# Side-chain replacements in a nanobody against a bacterial PIN-family toxin

The target is a putative PIN-family toxin component of a bacterial toxin-antitoxin system: MKVIIDTNVLLSAAWKDKTPEEVVLWILSQDDWEWVVSEDILTEYREVIHREKFGLDSEILDRWETIIRELTTLIDINIDIEFPRDKRDAKFLACALISQADYFITGDKDFSEAKKIINTTVISVSAFKNLVIQK

The starting binder is a nanobody of 116 residues: QVQLQESGGGLVQAGGSLRLSCVASGRISSFYIMVWFRQAPGKERKFVAAILQDSTVYAESVKGRFTISRDNAKNTVHLQMNSLKPEDTAVYYCHSLDLTTLEKYWGKGTQVTVSS

Folding the sequences together gives this model.
């Protein structure tokens, strides 16, 4: 199984918010699940978790930096894929297409139910816990 | 090279308790995920619980009954299993992912049998 994690879910897990942290730890604990990323996604992850306004402790930062560098599966996005409508999400959609990801986990409050984009289920962190982890 | 050894399994009546231990021998870092899996006869291995530092996650079937904990001084992780049910009968494996070396280790398992 392959999963893409939205940057805001990663940040919430780093802040030790209960549900995001549980979901990310569960994924890291599975031997048949992969957390997939692209270089653009990794760049965004690193930029966001190091923002001073979030005030993350240096020990927490070092741990999450090691996790995202070493425990993610890097997908090479060498293909020009155009996403005409939402440039903010374009890097995640490109990664989902190329990796054939099973899930994209987001904290977007506009998602009331699981959706499917191409072959990827777009799902909230709370819905992933309730429908995938707790099932 | 790290070796994991489970202990504390056995035969217990339904409603009883057991405490499993997983001891890591060799050089394991202080930054690792420890996971308990279980495998009932003829079934796939299933996730039970995981711990990273002080963060924990549980399978829904064991939540509120099982508690995972660490003793860093002894390189030991425990699984306290309370209110045991016959469906908890399985071989319990510990599994570690060292986040510094990226090495993965499996224990040989310990049998837990819960009689009705």
């Amino acid at each position: 199984m392959k999963v893409i994690i939205d940057t805001n879910v990663l940040l919430s897990a780093a802040w030790k918010d209960k549900t995001p942290e549980e979901v990310v730890l569960w994924i890291l604990s599975q031997d048949d699940w992969e957390w997939v990323v692209s270089e653009d996604i990794l760049t965004e992850y690193r930029e966001v978790i190091h923002r001073e306004k979030f005030g993350l402790d240096s020990e927490i930062l070092d741990r999450w930096e090691t996790i995202i560098r070493e425990l993610t599966t890097l997908i090479d996005i060498n293909i020009d894929i155009e996403f005409p409508r939402d440039k903010r999400d374009a890097k995640f959609l490109a990664c989902a297409l190329i990796s054939q990801a099973d899930y994209f986990i987001t904290g977007d409050k506009d998602f009331s139910e699981a959706k499917k984009i191409i072959n990827t289920t777009v799902i909230s962190v709370s819905a992933f816990k309730n429908l995938v982890i707790q099932k | 090279q790290v070796q994991l050894q489970e202990s504390g399994g056995g035969l217990v009546q339904a409603g009883g308790s057991l405490r499993l231990s997983c001891v890591a021998s060799g050089r394991i870092s202080s930054f690792y995920i420890m996971v308990w899996f279980r495998q009932a006869p003829g079934k796939e291995r299933k996730f039970v619980a995981a711990i990273l530092q002080d963060s924990t996650v549980y399978a829904e079937s064991v939540k509120g009954r099982f508690t995972i904990s660490r003793d860093n001084a002894k390189n030991t992780v425990h699984l306290q299993m309370n209110s045991l049910k016959p469906e908890d009968t399985a071989v319990y494996y510990c599994h570690s992912l060292d986040l510094t070396t990226l090495e993965k280790y499996w224990g040989k398992g310990t049998q837990v049998t819960v009689s009705s």

The site is largely helical. One stretch of the target, from Glu21 to Asp31, includes hydrophobic Leu25, Trp26 and Leu28, and another presents Arg63, Thr66, Ile67, Glu70 and Leu71. Residues are numbered sequentially along each chain, not by an antibody scheme. All structures and binding outcomes here come from computation rather than measurement.

## Ser55→Asn

The first step, Ser55→Asn in CDR2, is predicted to be strongly harmful. Ser55 hydrogen-bonds to target Glu21 and rests against it, whereas the variant cannot be placed reliably on the target. The amide may be a poor geometric substitute for the hydroxyl. The starting sequence remains the working design.

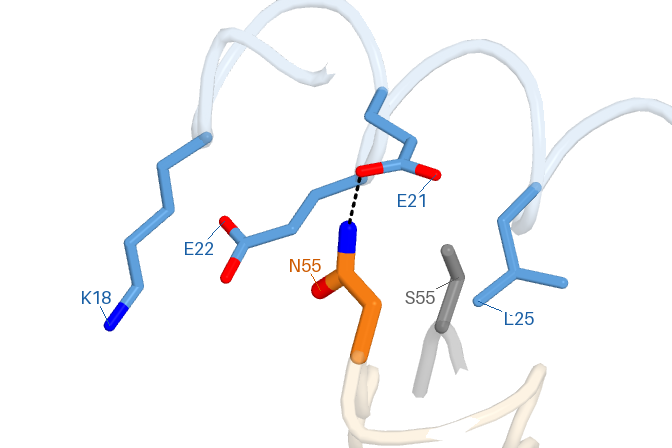
Ser55→Asn near target Glu21, Glu22 and Leu25, with the old side chain in gray, the new one in orange and target residues in blue. These views use one predicted model apiece and draw its polar contacts as dashes; the discussion ignores those that don't recur across predictions.

## Leu99→Asp and Leu102→Phe

Together, Leu99→Asp and Leu102→Phe in CDR3 are predicted to be very harmful and are dropped. Leu99 lies against target Leu71 and Leu102 against target Glu70, but the variant yields no dependable complex. A new negative charge near Glu70 or the bulk of the ring could be responsible.

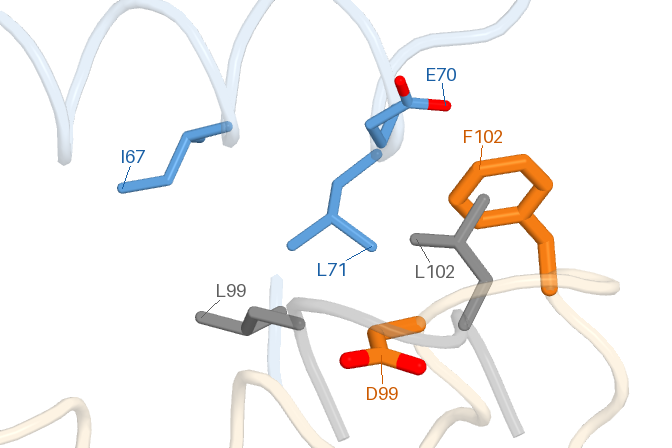
Leu99→Asp and Leu102→Phe with target Ile67, Glu70 and Leu71.

## Phe31→Trp and Gln53→Glu

Phe31→Trp in CDR1 with Gln53→Glu in CDR2 is predicted to be helpful. The larger ring keeps its contacts with target Arg63 and Thr66 and also reaches Ile67. Glu53 turns simple packing against Arg63 into a salt bridge, although binder Asp54 loses its own bridge to target Lys16. Added nonpolar contact and charge pairing could each contribute, and both replacements enter the working design.

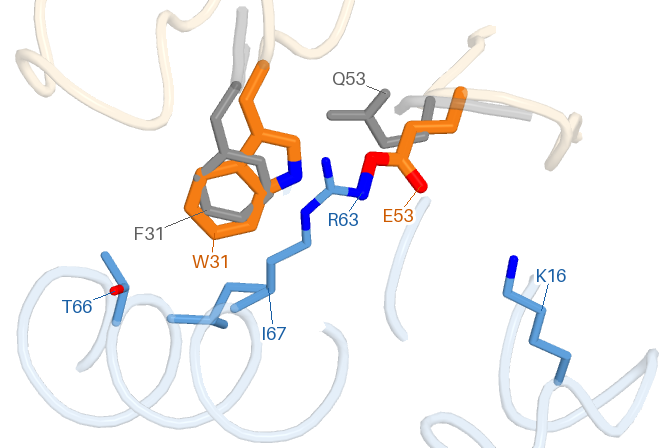
Phe31→Trp and Gln53→Glu with target Lys16, Arg63, Thr66 and Ile67.

## Ile28→Leu and Lys104→Arg

This step pairs Ile28→Leu in CDR1 with Lys104→Arg in CDR3 and is predicted to be helpful. Binder position 28 has no lasting target contact in either form. Lys104 only grazes target Asp31, while arginine settles against it and hydrogen-bonds to the backbone of target Leu28 and Gln30. The donor-rich guanidinium group is a plausible explanation, though it is not tested alone. Both replacements are carried forward.

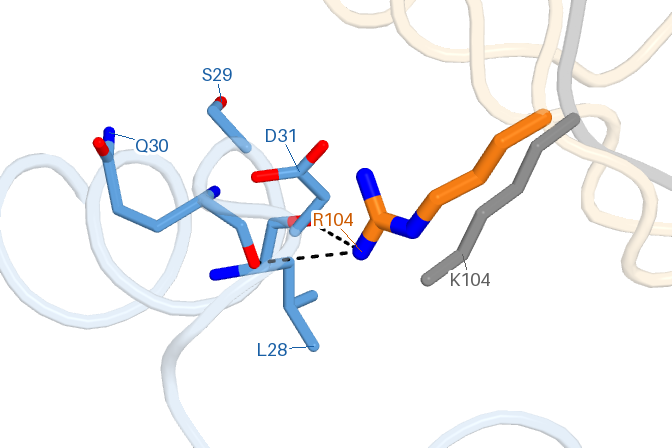
Lys104→Arg beside target Leu28, Ser29, Gln30 and Asp31.

## Ser55→Thr and Arg104→Tyr

Combining Ser55→Thr with Arg104→Tyr is predicted to be harmful, so neither is kept. Threonine preserves the hydrogen bond to target Glu21 and adds contact with Leu25. Tyrosine retains none of the arginine's interactions, and binder Leu102 loses target Leu71. The contacts suggest a cost in CDR3, but do not clear the threonine.

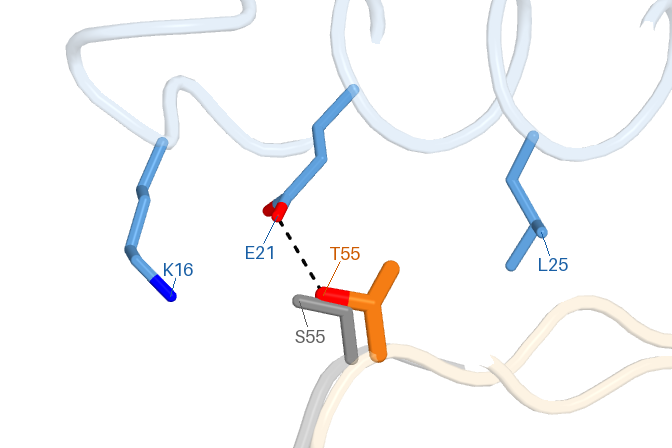
Ser55→Thr with target Lys16, Glu21 and Leu25.

## Val57→Phe and His95→Leu

Val57→Phe in CDR2 and His95→Leu in CDR3 are jointly predicted to be severely harmful and are discarded. Val57 sits against target Glu22 and Leu25, and His95 skims target Ser29 and Asp31. The variant has no well-defined binding arrangement, so crowding by the ring and loss of the polar histidine both remain conjectures.

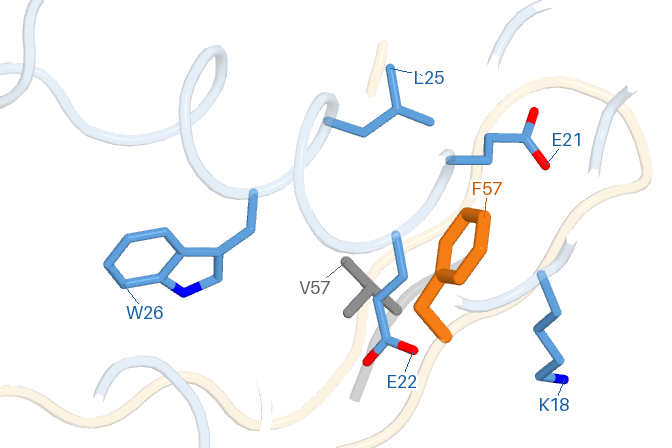
Val57→Phe near target Glu21, Glu22, Leu25 and Trp26.

## Ala59→Ser

In CDR2, Ala59→Ser is predicted to be harmless, leaving the design about level. Either side chain only brushes target Gln134, which suggests that a hydroxyl has little to gain here. Binder Leu99 loses contact with target Leu71 at no evident cost. The working design keeps alanine.

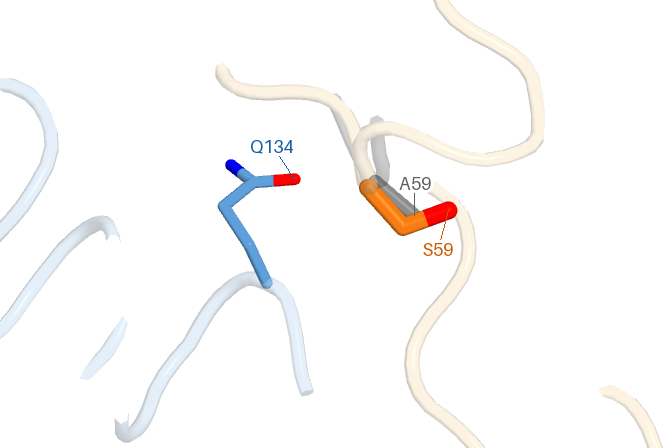
Ala59→Ser beside target Gln134.

## Trp31→Ser and Leu52→Ile

Trp31→Ser, made with Leu52→Ile in CDR2, is predicted to be strongly harmful, and neither is adopted. Tryptophan covers target Arg63, Thr66 and Ile67, whereas serine scarcely reaches Arg63. Binder Arg104 also loses its bond to target Gln30. Ile52 packs against target Leu25 and Arg63, where leucine only grazes Leu25, but this apparently cannot make up for the missing ring.

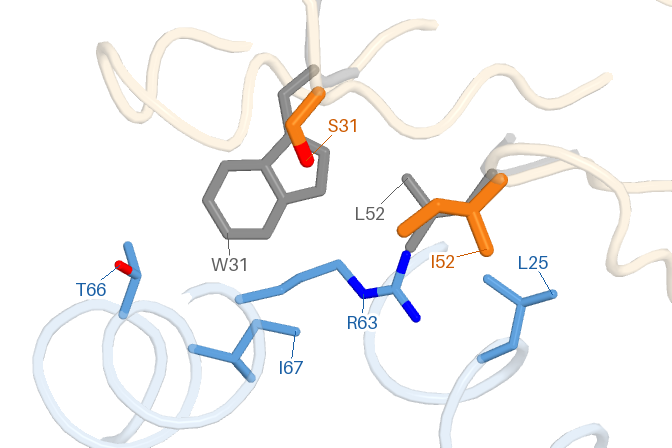
Trp31→Ser and Leu52→Ile with target Leu25, Arg63, Thr66 and Ile67.

## Leu102→Ile

On its own, Leu102→Ile is predicted to be helpful and joins the working design. Both isomers lie against target Glu70 and Leu71, and binder Leu99 gives up its contact with Leu71. The contacts do not explain the gain.

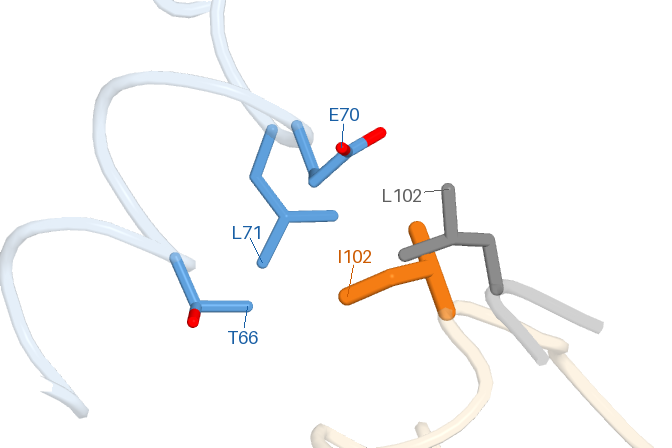
Leu102→Ile near target Thr66, Glu70 and Leu71.

## Ile33→Asn and Leu97→Met

Ile33→Asn in CDR1 with Leu97→Met in CDR3 is predicted to be very harmful and is set aside. Asparagine trades packing against target Leu25 and Leu28 for a hydrogen bond to Ser29, while methionine keeps the contact with target Leu71. Elsewhere, binder Trp31 loses target Thr66, and Arg104 loses target Gln30 and Asp31. A polar amide may be a poor cover for the target leucines.

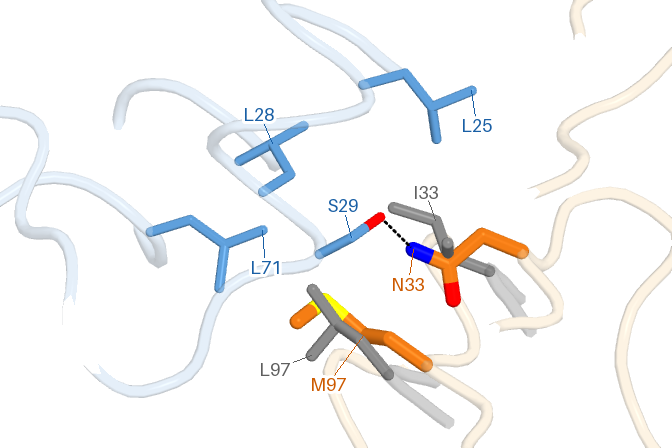
Ile33→Asn and Leu97→Met with target Leu25, Leu28, Ser29 and Leu71.

## Ile33→Thr

The single replacement Ile33→Thr is predicted to be strongly harmful. The smaller, more polar threonine reaches target Leu25 but not Leu28, and binder Trp31 and Arg104 suffer the same losses as in the previous step. New CDR3 contacts with target Thr66 and Ile67 do not compensate. Isoleucine stays, and its hydrophobic fit probably helps to seat the surrounding interface.

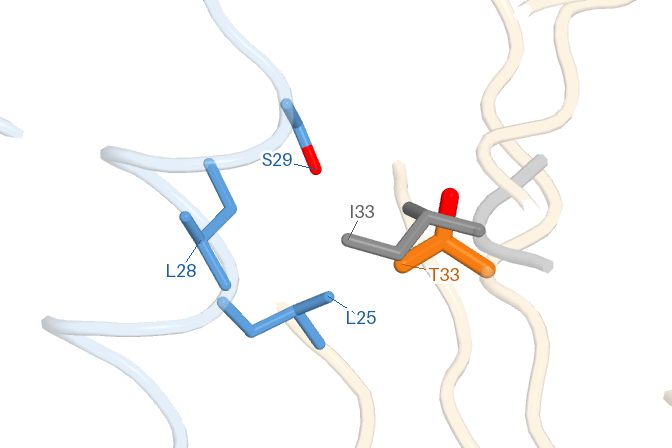
Ile33→Thr beside target Leu25, Leu28 and Ser29.

## Val57→Asn

Val57→Asn is predicted to be severely harmful, so valine remains. Asparagine forms a hydrogen bond to the backbone of target Glu22 but gives up the packing against Glu22 and Leu25. That bond probably does not repay the lost nonpolar contact and the cost of stripping water from an amide.

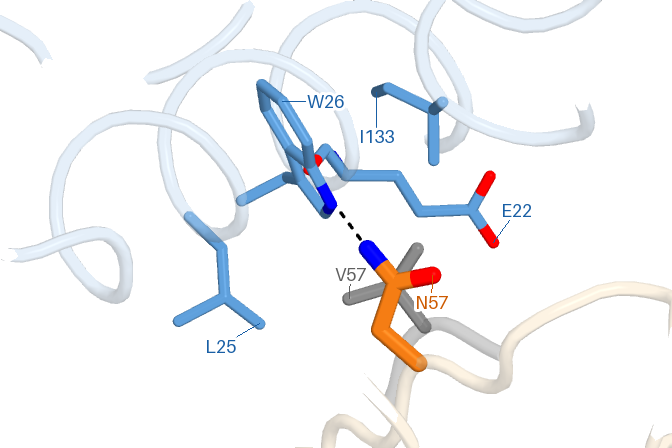
Val57→Asn with target Glu22, Leu25, Trp26 and Ile133.

## Leu52→Met and Leu97→Val

Made together, Leu52→Met and Leu97→Val are predicted to be harmful. Leu52 now rests on target Leu25, which methionine hardly meets. The shorter valine loses target Leu71 and only skims Leu28. Looser packing at either position could account for the result, and both leucines are retained.

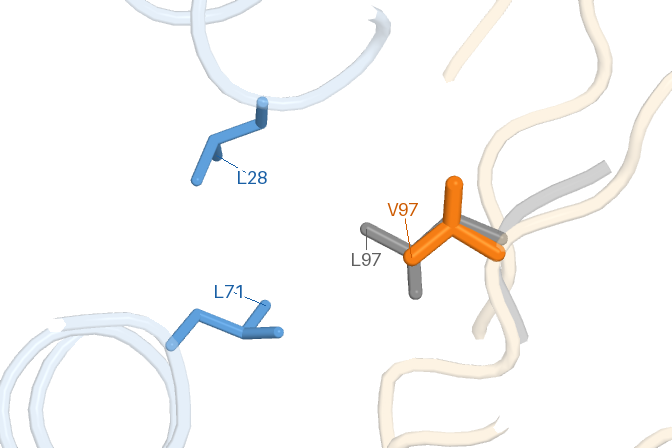
Leu97→Val near target Leu28 and Leu71.

## Glu53→Asp and Arg104→Tyr

The pair Glu53→Asp and Arg104→Tyr is predicted to be harmful and is not kept. In the working design, Glu53 forms salt bridges with target Lys16 and Arg63. Aspartate has the same charge but seems too short to hold them. Tyrosine again forfeits the arginine's backbone hydrogen bonds and merely brushes target Leu71. Either loss could matter.

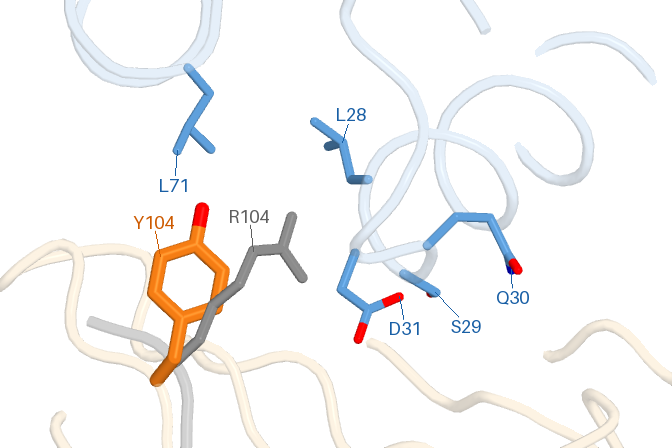
Arg104→Tyr with target Leu28, Gln30, Asp31 and Leu71.

## Ile33→Tyr and Arg104→Leu

Introducing Ile33→Tyr alongside Arg104→Leu is predicted to be very harmful, and the working design is unchanged. No reliable complex emerges. Tyrosine may be too large for the space against target Leu25 and Leu28, and a leucine side chain cannot hydrogen-bond to the target backbone.

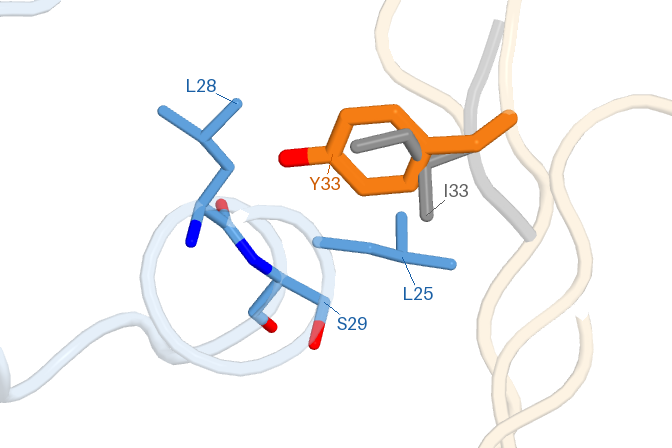
Ile33→Tyr beside target Leu25, Leu28 and Ser29.

## Ser55→Ile and Leu97→Ile

Ser55→Ile with Leu97→Ile is predicted to be harmful and is dropped. Ile55 lies against target Glu21 and Leu25 but lacks the serine's hydrogen bond, and Ile97 keeps only a glancing contact with target Leu71. Binder Arg104 also loses its hold on target Leu28, Gln30 and Asp31, so part of the cost may be indirect.

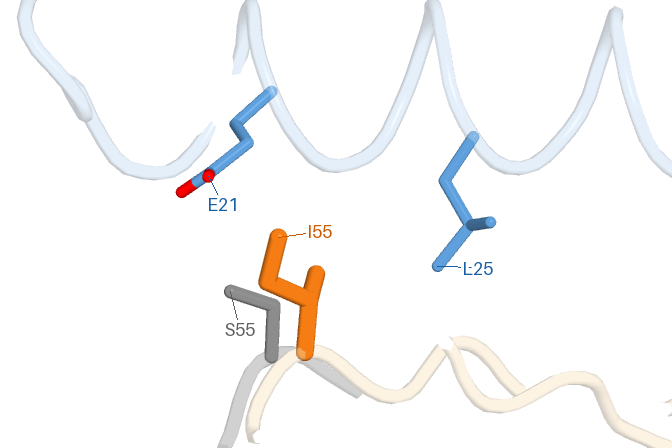
Ser55→Ile near target Glu21 and Leu25.

## Glu53→Lys and Arg104→His

In combination, Glu53→Lys and Arg104→His are predicted to be strongly harmful, and neither is adopted. Lysine removes the salt bridges and sets a positive charge beside target Arg63, while histidine makes no lasting target contact. Binder Trp31 also loses target Thr66 and Ile67. Charge repulsion plausibly compounds the loss of the arginine's hydrogen bonds.

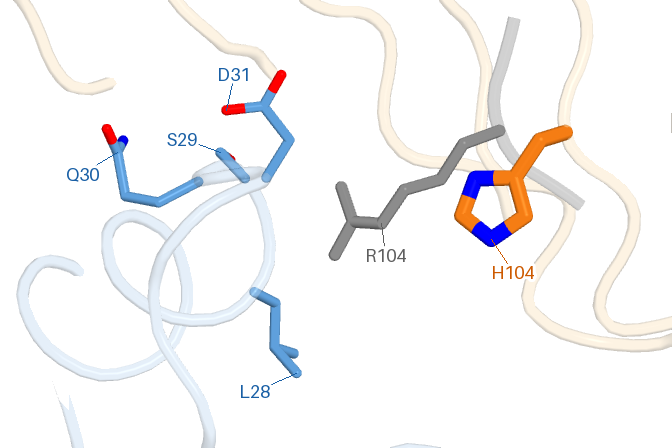
Arg104→His with target Leu28, Ser29, Gln30 and Asp31.

## The final design

The best design carries Ile28→Leu, Phe31→Trp, Gln53→Glu, Leu102→Ile and Lys104→Arg. It is predicted to be far better than the start, and its interface is modelled with confidence.

Its sequence is: QVQLQESGGGLVQAGGSLRLSCVASGRLSSWYIMVWFRQAPGKERKFVAAILEDSTVYAESVKGRFTISRDNAKNTVHLQMNSLKPEDTAVYYCHSLDLTTIERYWGKGTQVTVSS

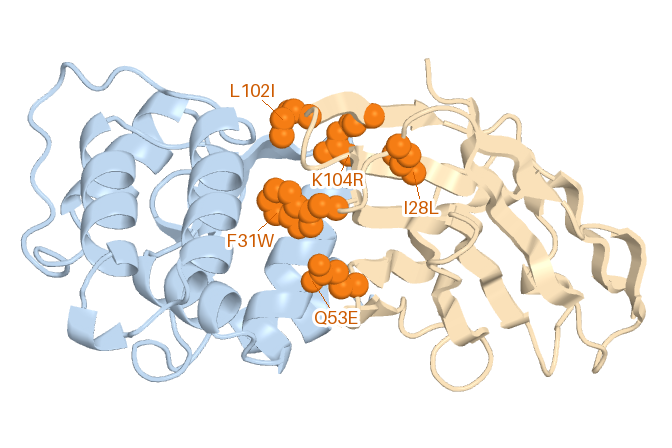
The final complex, with the target in pale blue, the binder in pale orange and side chains that differ from the start as orange spheres.

## What this target wants from a binder

The predictions favor a closely fitted aliphatic centre. Binder Ile33 covers target Leu25 and Leu28, and Val57 meets target Glu22 and Leu25. A polar replacement at either position is very costly by itself. Binder Leu52 and Leu97 extend this surface, and isoleucine is preferred to leucine at position 102, against target Glu70 and Leu71.

Around that centre, the favored binder has a small hydroxyl at 55 for target Glu21, a large aromatic ring at 31 over target Arg63, Thr66 and Ile67, a glutamate at 53 long enough to reach target Lys16 and Arg63, and an arginine at 104 bonding to the backbone of target Leu28 and Gln30. Support for positions 31, 52, 53, 97 and 104 comes only from paired replacements, so their individual shares are uncertain.

The predictions argue against trading nonpolar packing for a hydrogen bond, shortening side chains that span the interface, and placing positive charge near target Arg63. They also suggest caution with aromatic rings at binder positions 33, 57 and 102.